# An antibody Fv against a Bacillaceae HD-GYP domain-containing protein

Target sequence: MYFTIYCFTLFSNIENNGILDCVLYHHERFDGRGYPNQLKGNDIPLSARIIAIVDSYDAMTSKRLYRNEFTKEEALNEIKKHKGTQFDPEIAEVFINIIGEELTFH

Starting heavy and light variable domains: VH: EVQLVQSGAEVKKPGSSVKVSCKASGYTFTDANINWVRQAPGQGLEWMGEIAPKYDQTFYAQKFQGRVTITADKSTSTAYMELSSLRSEDTAVYYCARSGPPYLSNDAMDYWGQGTTVTVSS VL: DIQMTQSPSSLSASVGDRVTITCRISENIYYALAWYQQKPGKAPKLLIYAADDLEDGVPSRFSGSGSGTDFTLTISSLQPEDFATYYCQHWSGNPLTFGQGTKLEIK

The two are predicted to dock like this:
Amino acid sequence: MYFTIYCFTLFSNIENNGILDCVLYHHERFDGRGYPNQLKGNDIPLSARIIAIVDSYDAMTSKRLYRNEFTKEEALNEIKKHKGTQFDPEIAEVFINIIGEELTFH
Amino acid sequence: EVQLVQSGAEVKKPGSSVKVSCKASGYTFTDANINWVRQAPGQGLEWMGEIAPKYDQTFYAQKFQGRVTITADKSTSTAYMELSSLRSEDTAVYYCARSGPPYLSNDAMDYWGQGTTVTVSS
Amino acid sequence: DIQMTQSPSSLSASVGDRVTITCRISENIYYALAWYQQKPGKAPKLLIYAADDLEDGVPSRFSGSGSGTDFTLTISSLQPEDFATYYCQHWSGNPLTFGQGTKLEIK
């Protein structure tokens, strides 16, 4: 549910291909060990690379049936730990900096 | 509670094949990957490949490409590794090991099977 | 090809000693490194994942540090049960590889 809403909300006004790419490839890994097509690096559509990080952050900071929720700081540390493997390291760094600044102004 | 239970020891002749099973329990089989790692007597650990059962997607170390086949049966929560054209240097203990789920994965191997000794002798 | 160099290959130490083992990687792997302990006749046991995260149930005398290309496993005060072989392992790219191992022996 939330994944489809994120794809639609973020990319509906920019490119229709962005929505399809996000849905199809958001489980691709930056290192090429993902699904369904084992796309690597920048071969993964930009929308999918962005949503992979956002979806993982939301999943970590939300209560789920099978695990304890993370604090925001813990979730950012996990994203940092997966730079260059699961996540695009440049997009991950930008995401960490944006959310980190948000936590500082609380 | 997470367990990986492997099939028993095997003695094989050069040129034959071996198929080792790894039955997983204590978690949802499609939520994690299964890796195969071998260790020759007195030697270190050697990664052979892995499977993501959710997508039936495999990755192989280049050294083993063409000789190893990794499969999974979701209905029995069992992974298999088959190594063909066996040579004496394939004598080793073969381990299966779980790594994290595809999407939030930690790729470290947190649970290991007990190992299966495969002896290749003429 | 990613090259890994684990050092030393063997080490003698006494109970109570502080021990460090290093793993050097030819490319930046960020945090994609784990440490394992293996005793004779047993499967490896995960100690540290993501460079410095301690696996549940592992004693706090074990710690990991480093990022990028240089990583260290430290045992702050050796216990008798710590005499084993230790391996580093990366998962940055394909193939995944293990270091050659460090055999830690009682002096």

The site spanned a target loop from Arg29 to Gln38, helical residues Ser56 and Met60, and a helix-and-loop stretch from Glu78 to Pro89. Initially, heavy-chain CDR-H2 covered target Arg33, Tyr35 and Gln38, CDR-H3 reached Met60, and light-chain loops surrounded Lys81 and Thr85.

All structures and binding outcomes here were predicted from modeled complexes, not measured. Numbering is sequential along each chain, and "the parent" means the best design at that point.

## CDR-L1 beside the Lys83 loop

Light-chain Y30E was predicted to be advantageous and became the parent. The tyrosine had lain across target Lys83, Gly84 and Pro89, whereas the glutamate touched Thr85. Across the interface, heavy-chain Gln57 gained a hydrogen bond to the target's Pro36 backbone, while heavy-chain Glu50 lost its salt bridge to Arg33. The benefit may therefore have reflected wider rearrangement.

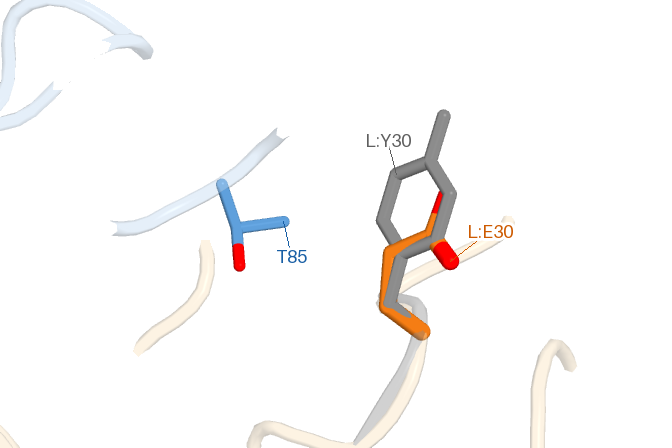
Light-chain Y30E near target Thr85, with the old binder overlaid on the new pose; old side chains are gray, new ones orange and target residues blue. These views use one predicted model apiece and draw its polar contacts as dashes; some don't hold up in repeat predictions, and the text doesn't count them.

## CDR-H3 and the surrounding loops

Heavy-chain Y103F+S105P with light-chain S92I ranked lower. Heavy-chain Phe103 kept the tyrosine's contacts with the target's Ser56 backbone and Ala59, adding His27. Pro105 exchanged serine's backbone hydrogen bond to target Arg29 for one to His82 and settled against Met60 and Phe87. Light-chain Ile92 reached target Thr85. These added contacts did not explain the decline.

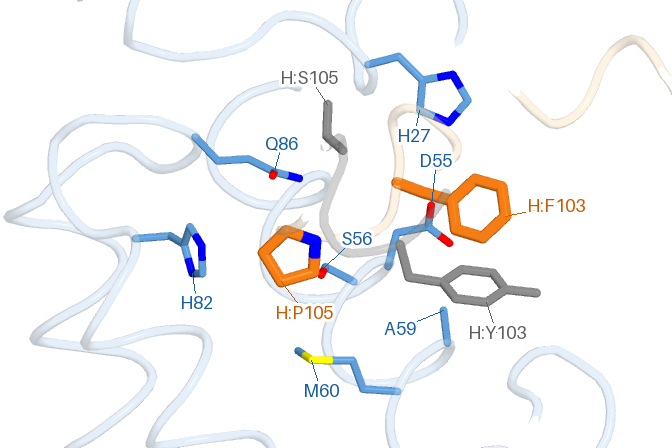
Heavy-chain Y103F+S105P among target His27, Ser56, Ala59, Met60 and His82.

Alone, heavy-chain Y103F was predicted to be tolerated, and the parent stayed. The backbone hydrogen bond to target Ser56 survived, and the ring's contacts extended from Ala59 to Met60, Arg64 and Phe70. The hydroxyl appeared dispensable.

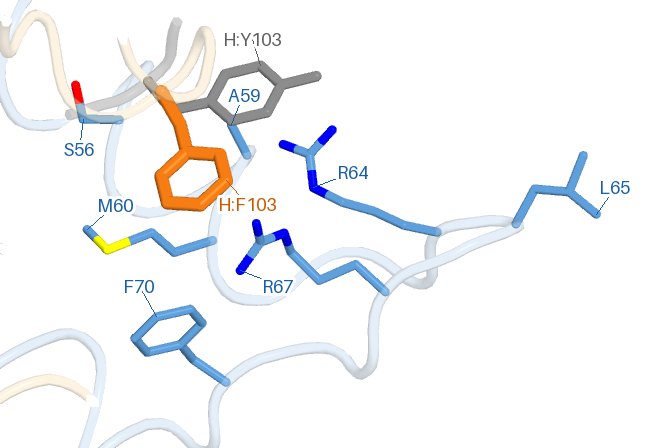
Heavy-chain Y103F beside target Ser56, Ala59, Met60, Arg64 and Phe70.

Heavy-chain Y55R+S105A with light-chain A50M was expected to be a far weaker binder. In the parent, heavy-chain Tyr55 rested on target Tyr35 and Pro36, Ser105 touched Gln86, and light-chain Ala50 made a backbone hydrogen bond to Lys81. Losing the ring or crowding Lys81 could have hurt, but the mutant could not be placed reliably enough to tell.

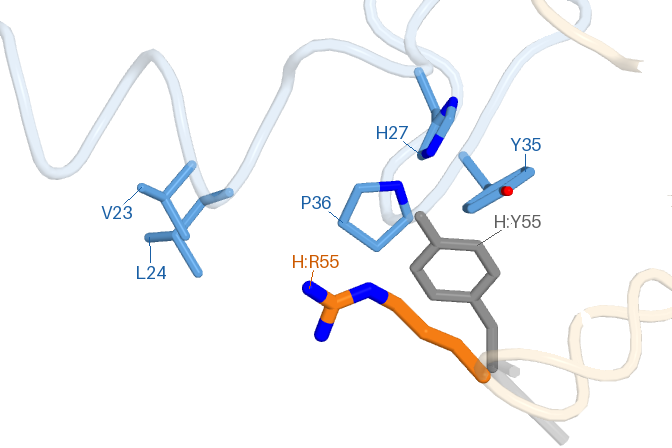
Heavy-chain Y55R near target His27, Tyr35 and Pro36.

Heavy-chain Y103T with light-chain Y31T+G93D was predicted to be severely damaging. Small threonines replaced rings that had met target Ala59 and Lys81, respectively, and an acid replaced a flexible glycine at the edge of Arg33. Lost aromatic surface was a plausible cause, although no trustworthy arrangement emerged.

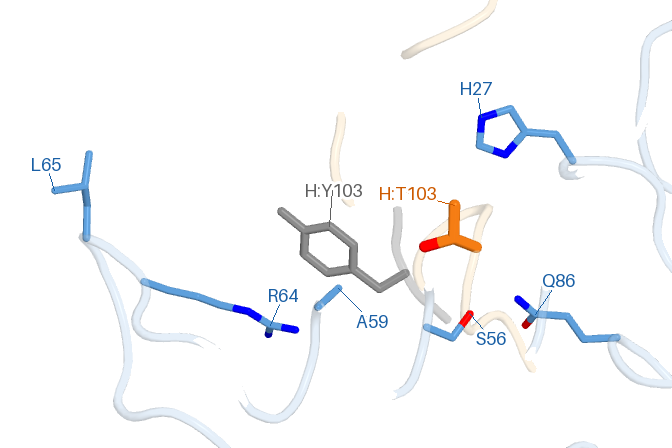
Heavy-chain Y103T near target Ser56, Ala59 and Arg64.

Heavy-chain Y55N with light-chain Y49G+D53T ranked far lower, also with an uncertain placement. The mutant removed the ring on target Tyr35 and Pro36, along with a framework tyrosine that grazed Phe70. It also neutralized light-chain Asp53, which had paired with target Lys81 despite lying near acidic Glu78. The individual costs could not be separated.

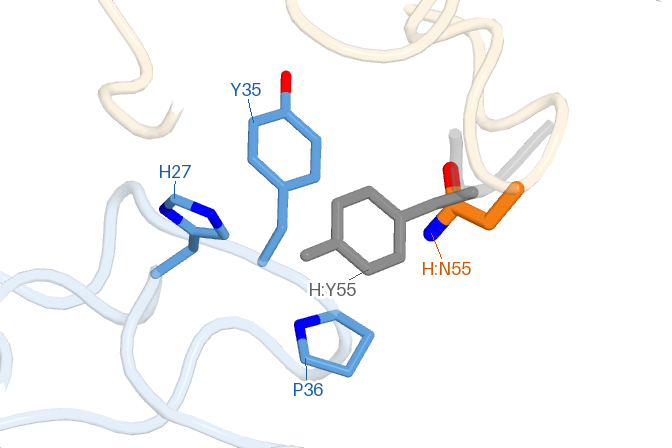
Heavy-chain Y55N laid onto the earlier pose, near target His27, Tyr35 and Pro36.

## CDR-L3 and the Arg33 loop

Heavy-chain Y103F with light-chain W91Y+S92I was predicted to bind better and became the parent. Heavy-chain Phe103 lay against target Ser56, Ala59 and Met60. Light-chain Tyr91 preserved tryptophan's backbone hydrogen bond to target Arg33, while Ile92 covered Gly84 and Thr85, where serine had only brushed Arg33.

The binder shifted, restoring the salt bridge from heavy-chain Glu50 to target Arg33 and letting Gln57 bond to the Gly34 backbone, at the cost of some Tyr35 and Pro36 contacts. Since Y103F alone had been neutral, the light-chain pair probably contributed, though neither member was tested separately.

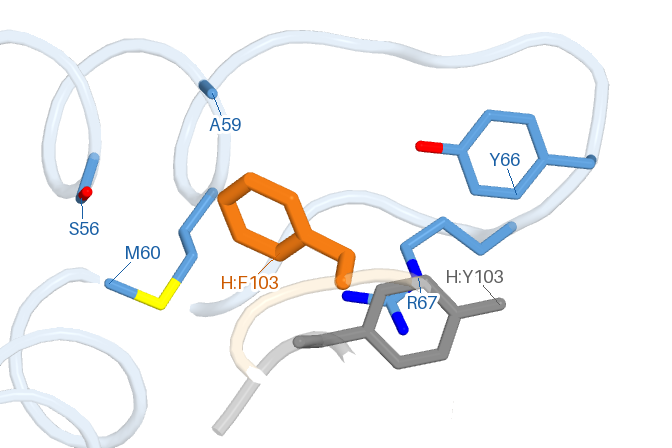
Heavy-chain Y103F near target Ser56, Ala59 and Met60, with the old binder overlaid on the new pose.

Heavy-chain F59D with light-chain I92Y+L96W ranked level with the parent and was not kept. Heavy-chain Phe59 had leaned on target Arg33 and Gln38, but aspartate hardly reached Arg33 and formed no salt bridge. Light-chain Tyr92 retained target Gly84 without Thr85, and Trp96 met Arg33 as leucine had. The larger rings may have offset the lost phenylalanine.

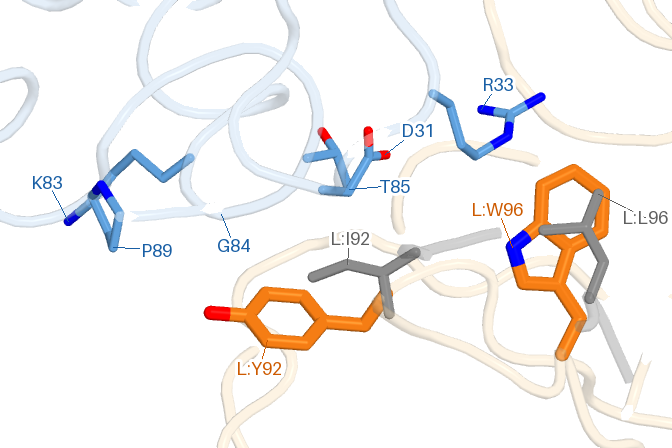
Light-chain I92Y+L96W near target Arg33, Gly84 and Thr85.

Heavy-chain F59L+N106D with light-chain G93R was expected to hurt and was dropped. Heavy-chain Leu59 gave up target Arg33 and Gln38 for a faint touch on Tyr35, while Asp106 gained a hydrogen bond to His82. Light-chain Arg93 lost glycine's backbone bond to target Asp31 and brought positive charge toward Arg33. The binder moved and the heavy-chain Glu50 salt bridge broke, suggesting a poorer grip on this loop.

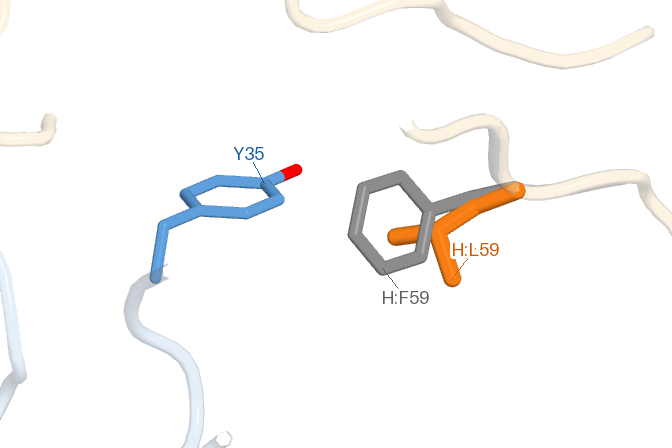
Heavy-chain F59L near target Tyr35, with the old binder overlaid on the new pose.

## CDR-H3 between His82 and Arg29

Heavy-chain S105P was predicted to bind worse. Serine had made a backbone hydrogen bond to target His82, whereas proline pressed against His82 and Met60 without it. The binder shifted, separating heavy-chain Glu50 from target Arg33 and Gln57 from Gly34. Both proline mutants ranked lower, suggesting that its rigid backbone suited this loop poorly.

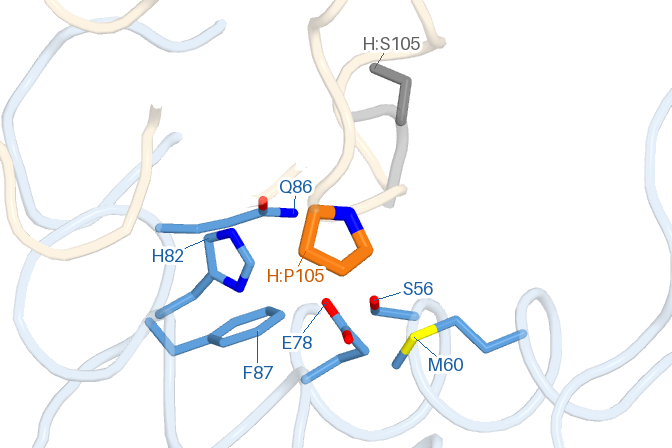
Heavy-chain S105P near target Met60, His82 and Phe87, with the old binder overlaid on the new pose.

Heavy-chain D107S was predicted to be highly damaging. Aspartate had formed salt bridges with target Arg29 and Arg33, while serine only skimmed Arg29. Backbone bonds from light-chain Tyr91 to target Arg33 and from Gly93 to Asp31 also disappeared. This single substitution implied that the charge anchored the loop, outweighing any repulsion from nearby target Asp31.

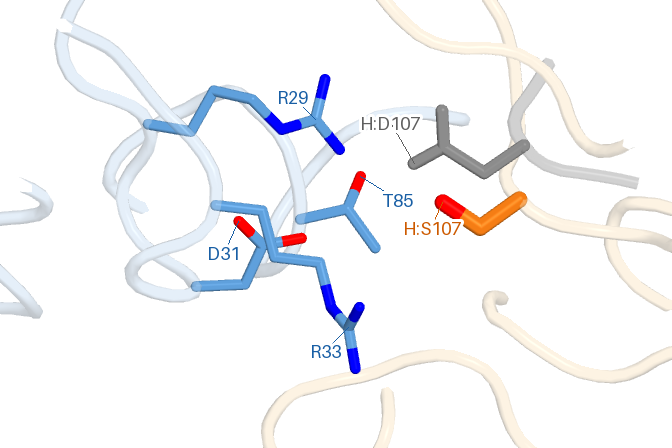
Heavy-chain D107S near target Arg29, Asp31 and Arg33.

## The Arg33, Lys81 and Met60 contacts

Heavy-chain F59I with light-chain D52T+G93A was expected to be a weaker binder. Heavy-chain Ile59 held target Arg33 but lost Gln38. Light-chain Thr52 reduced a salt bridge with target Lys81 to a hydrogen bond, and Ala93 lost glycine's backbone bond to Asp31. Any of these losses might have contributed.

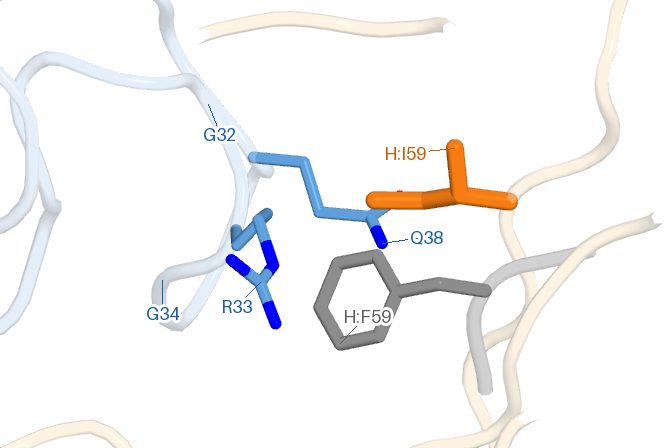
Heavy-chain F59I near target Arg33, Gly34 and Gln38.

Heavy-chain L104I was predicted to be tolerated but was not adopted. Leucine had contacted target Met60, Glu78, His82 and Phe87, with a backbone bond to His82. Isoleucine kept only Met60, so hydrophobic contact there may have been sufficient.

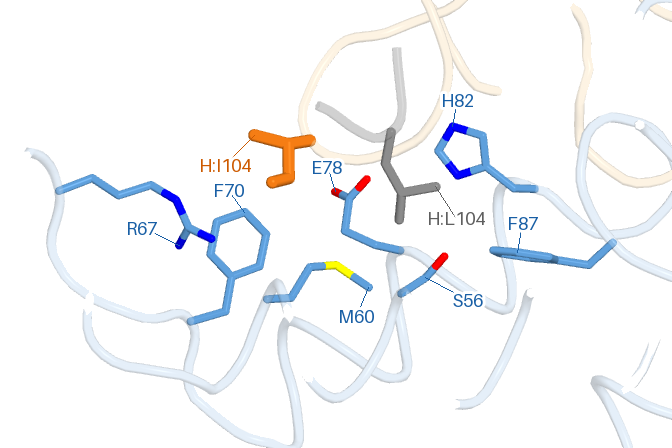
Heavy-chain L104I among target Met60, Glu78, His82 and Phe87.

## CDR-L1 and CDR-H2 on opposite flanks

Light-chain E30Y was expected to help and became the parent. Glutamate had by then formed a salt bridge with target Lys83. The restored tyrosine traded it for broader contact across Lys83, Gly84 and Pro89, a surface plausibly suited to a flat ring. Because the opposite substitution had ranked higher earlier, the preference apparently depended on the intervening CDR-H3 and CDR-L3 changes.

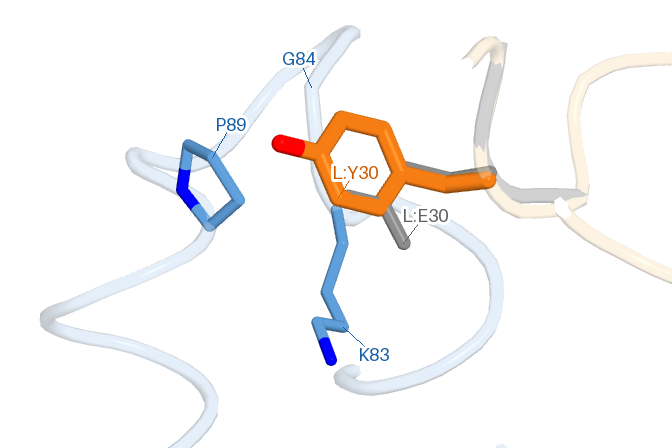
Light-chain E30Y beside target Lys83, Gly84 and Pro89.

Heavy-chain P53L was predicted to make no difference, leaving the parent in place. Neither residue consistently touched the target. Nearby heavy-chain Gln57 swapped its hydrogen bond from the target's Gly34 backbone to Gln38, apparently an even exchange.

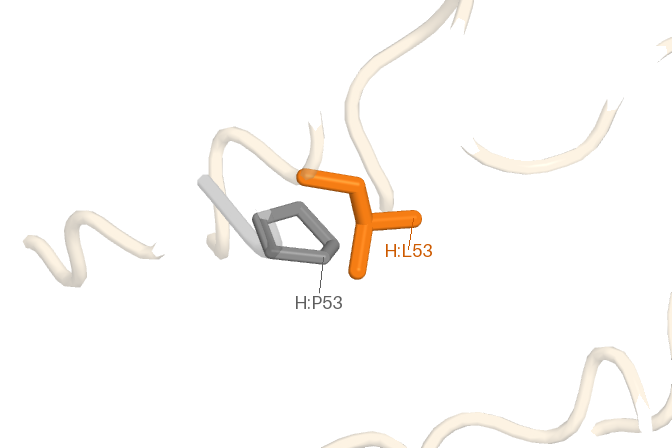
Heavy-chain P53L, with no target residue close enough to draw.

Heavy-chain Y55F+F59T with light-chain Y30H ranked lower. Heavy-chain Phe55 still rested on target Tyr35 but lacked the tyrosine's hydrogen bond to it. Thr59 hydrogen-bonded to target Gln38 while leaving Arg33, and light-chain His30 kept Lys83 and Pro89 but missed Gly84. Small losses on both flanks may have accumulated.

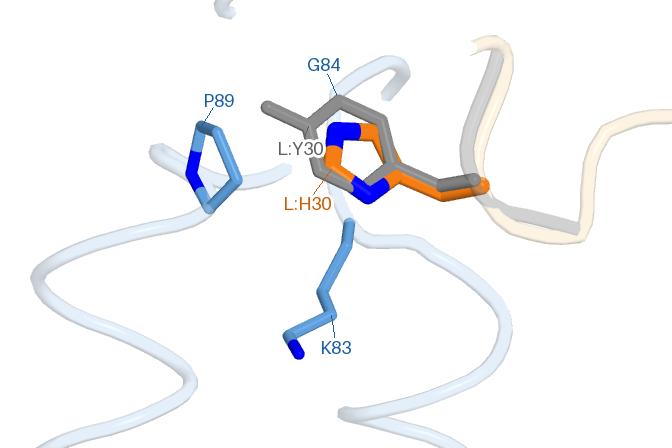
Light-chain Y30H beside target Lys83, Gly84 and Pro89.

## The whole interface

The best design carried heavy-chain Y103F and light-chain W91Y+S92I, with light-chain Tyr30 restored. It was predicted to bind far better than the starting Fv, with moderate confidence in the modeled interface.

Its sequence was: VH: EVQLVQSGAEVKKPGSSVKVSCKASGYTFTDANINWVRQAPGQGLEWMGEIAPKYDQTFYAQKFQGRVTITADKSTSTAYMELSSLRSEDTAVYYCARSGPPFLSNDAMDYWGQGTTVTVSS VL: DIQMTQSPSSLSASVGDRVTITCRISENIYYALAWYQQKPGKAPKLLIYAADDLEDGVPSRFSGSGSGTDFTLTISSLQPEDFATYYCQHYIGNPLTFGQGTKLEIK

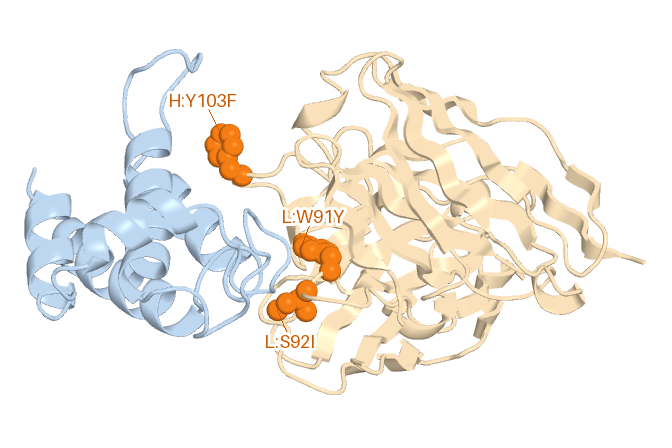
The complete complex, with the target pale blue, the binder pale orange and side chains differing from the start shown as orange spheres.

The predictions most clearly favored an acid at heavy-chain 107, facing target Arg29 and Arg33. In the best design, heavy-chain Glu50 also paired with Arg33, and light-chain Asp52 and Asp53 with Lys81, though their individual importance remained untested.

In CDR-H3, the models accepted either Tyr or Phe at 103 and either Leu or Ile at 104, and preferred serine to proline at 105. On the light chain, they favored Tyr91 together with Ile92, which covered target Gly84 and Thr85, and in that setting Tyr30 over Gly84 and Pro89.

The predictions argued against removing the heavy-chain 107 charge or stiffening position 105. More tentatively, they favored keeping heavy-chain Tyr55 on target Tyr35, light-chain Tyr31 on Lys81 and light-chain Gly93 beside Asp31, since every mutant replacing one ranked lower, always alongside other substitutions.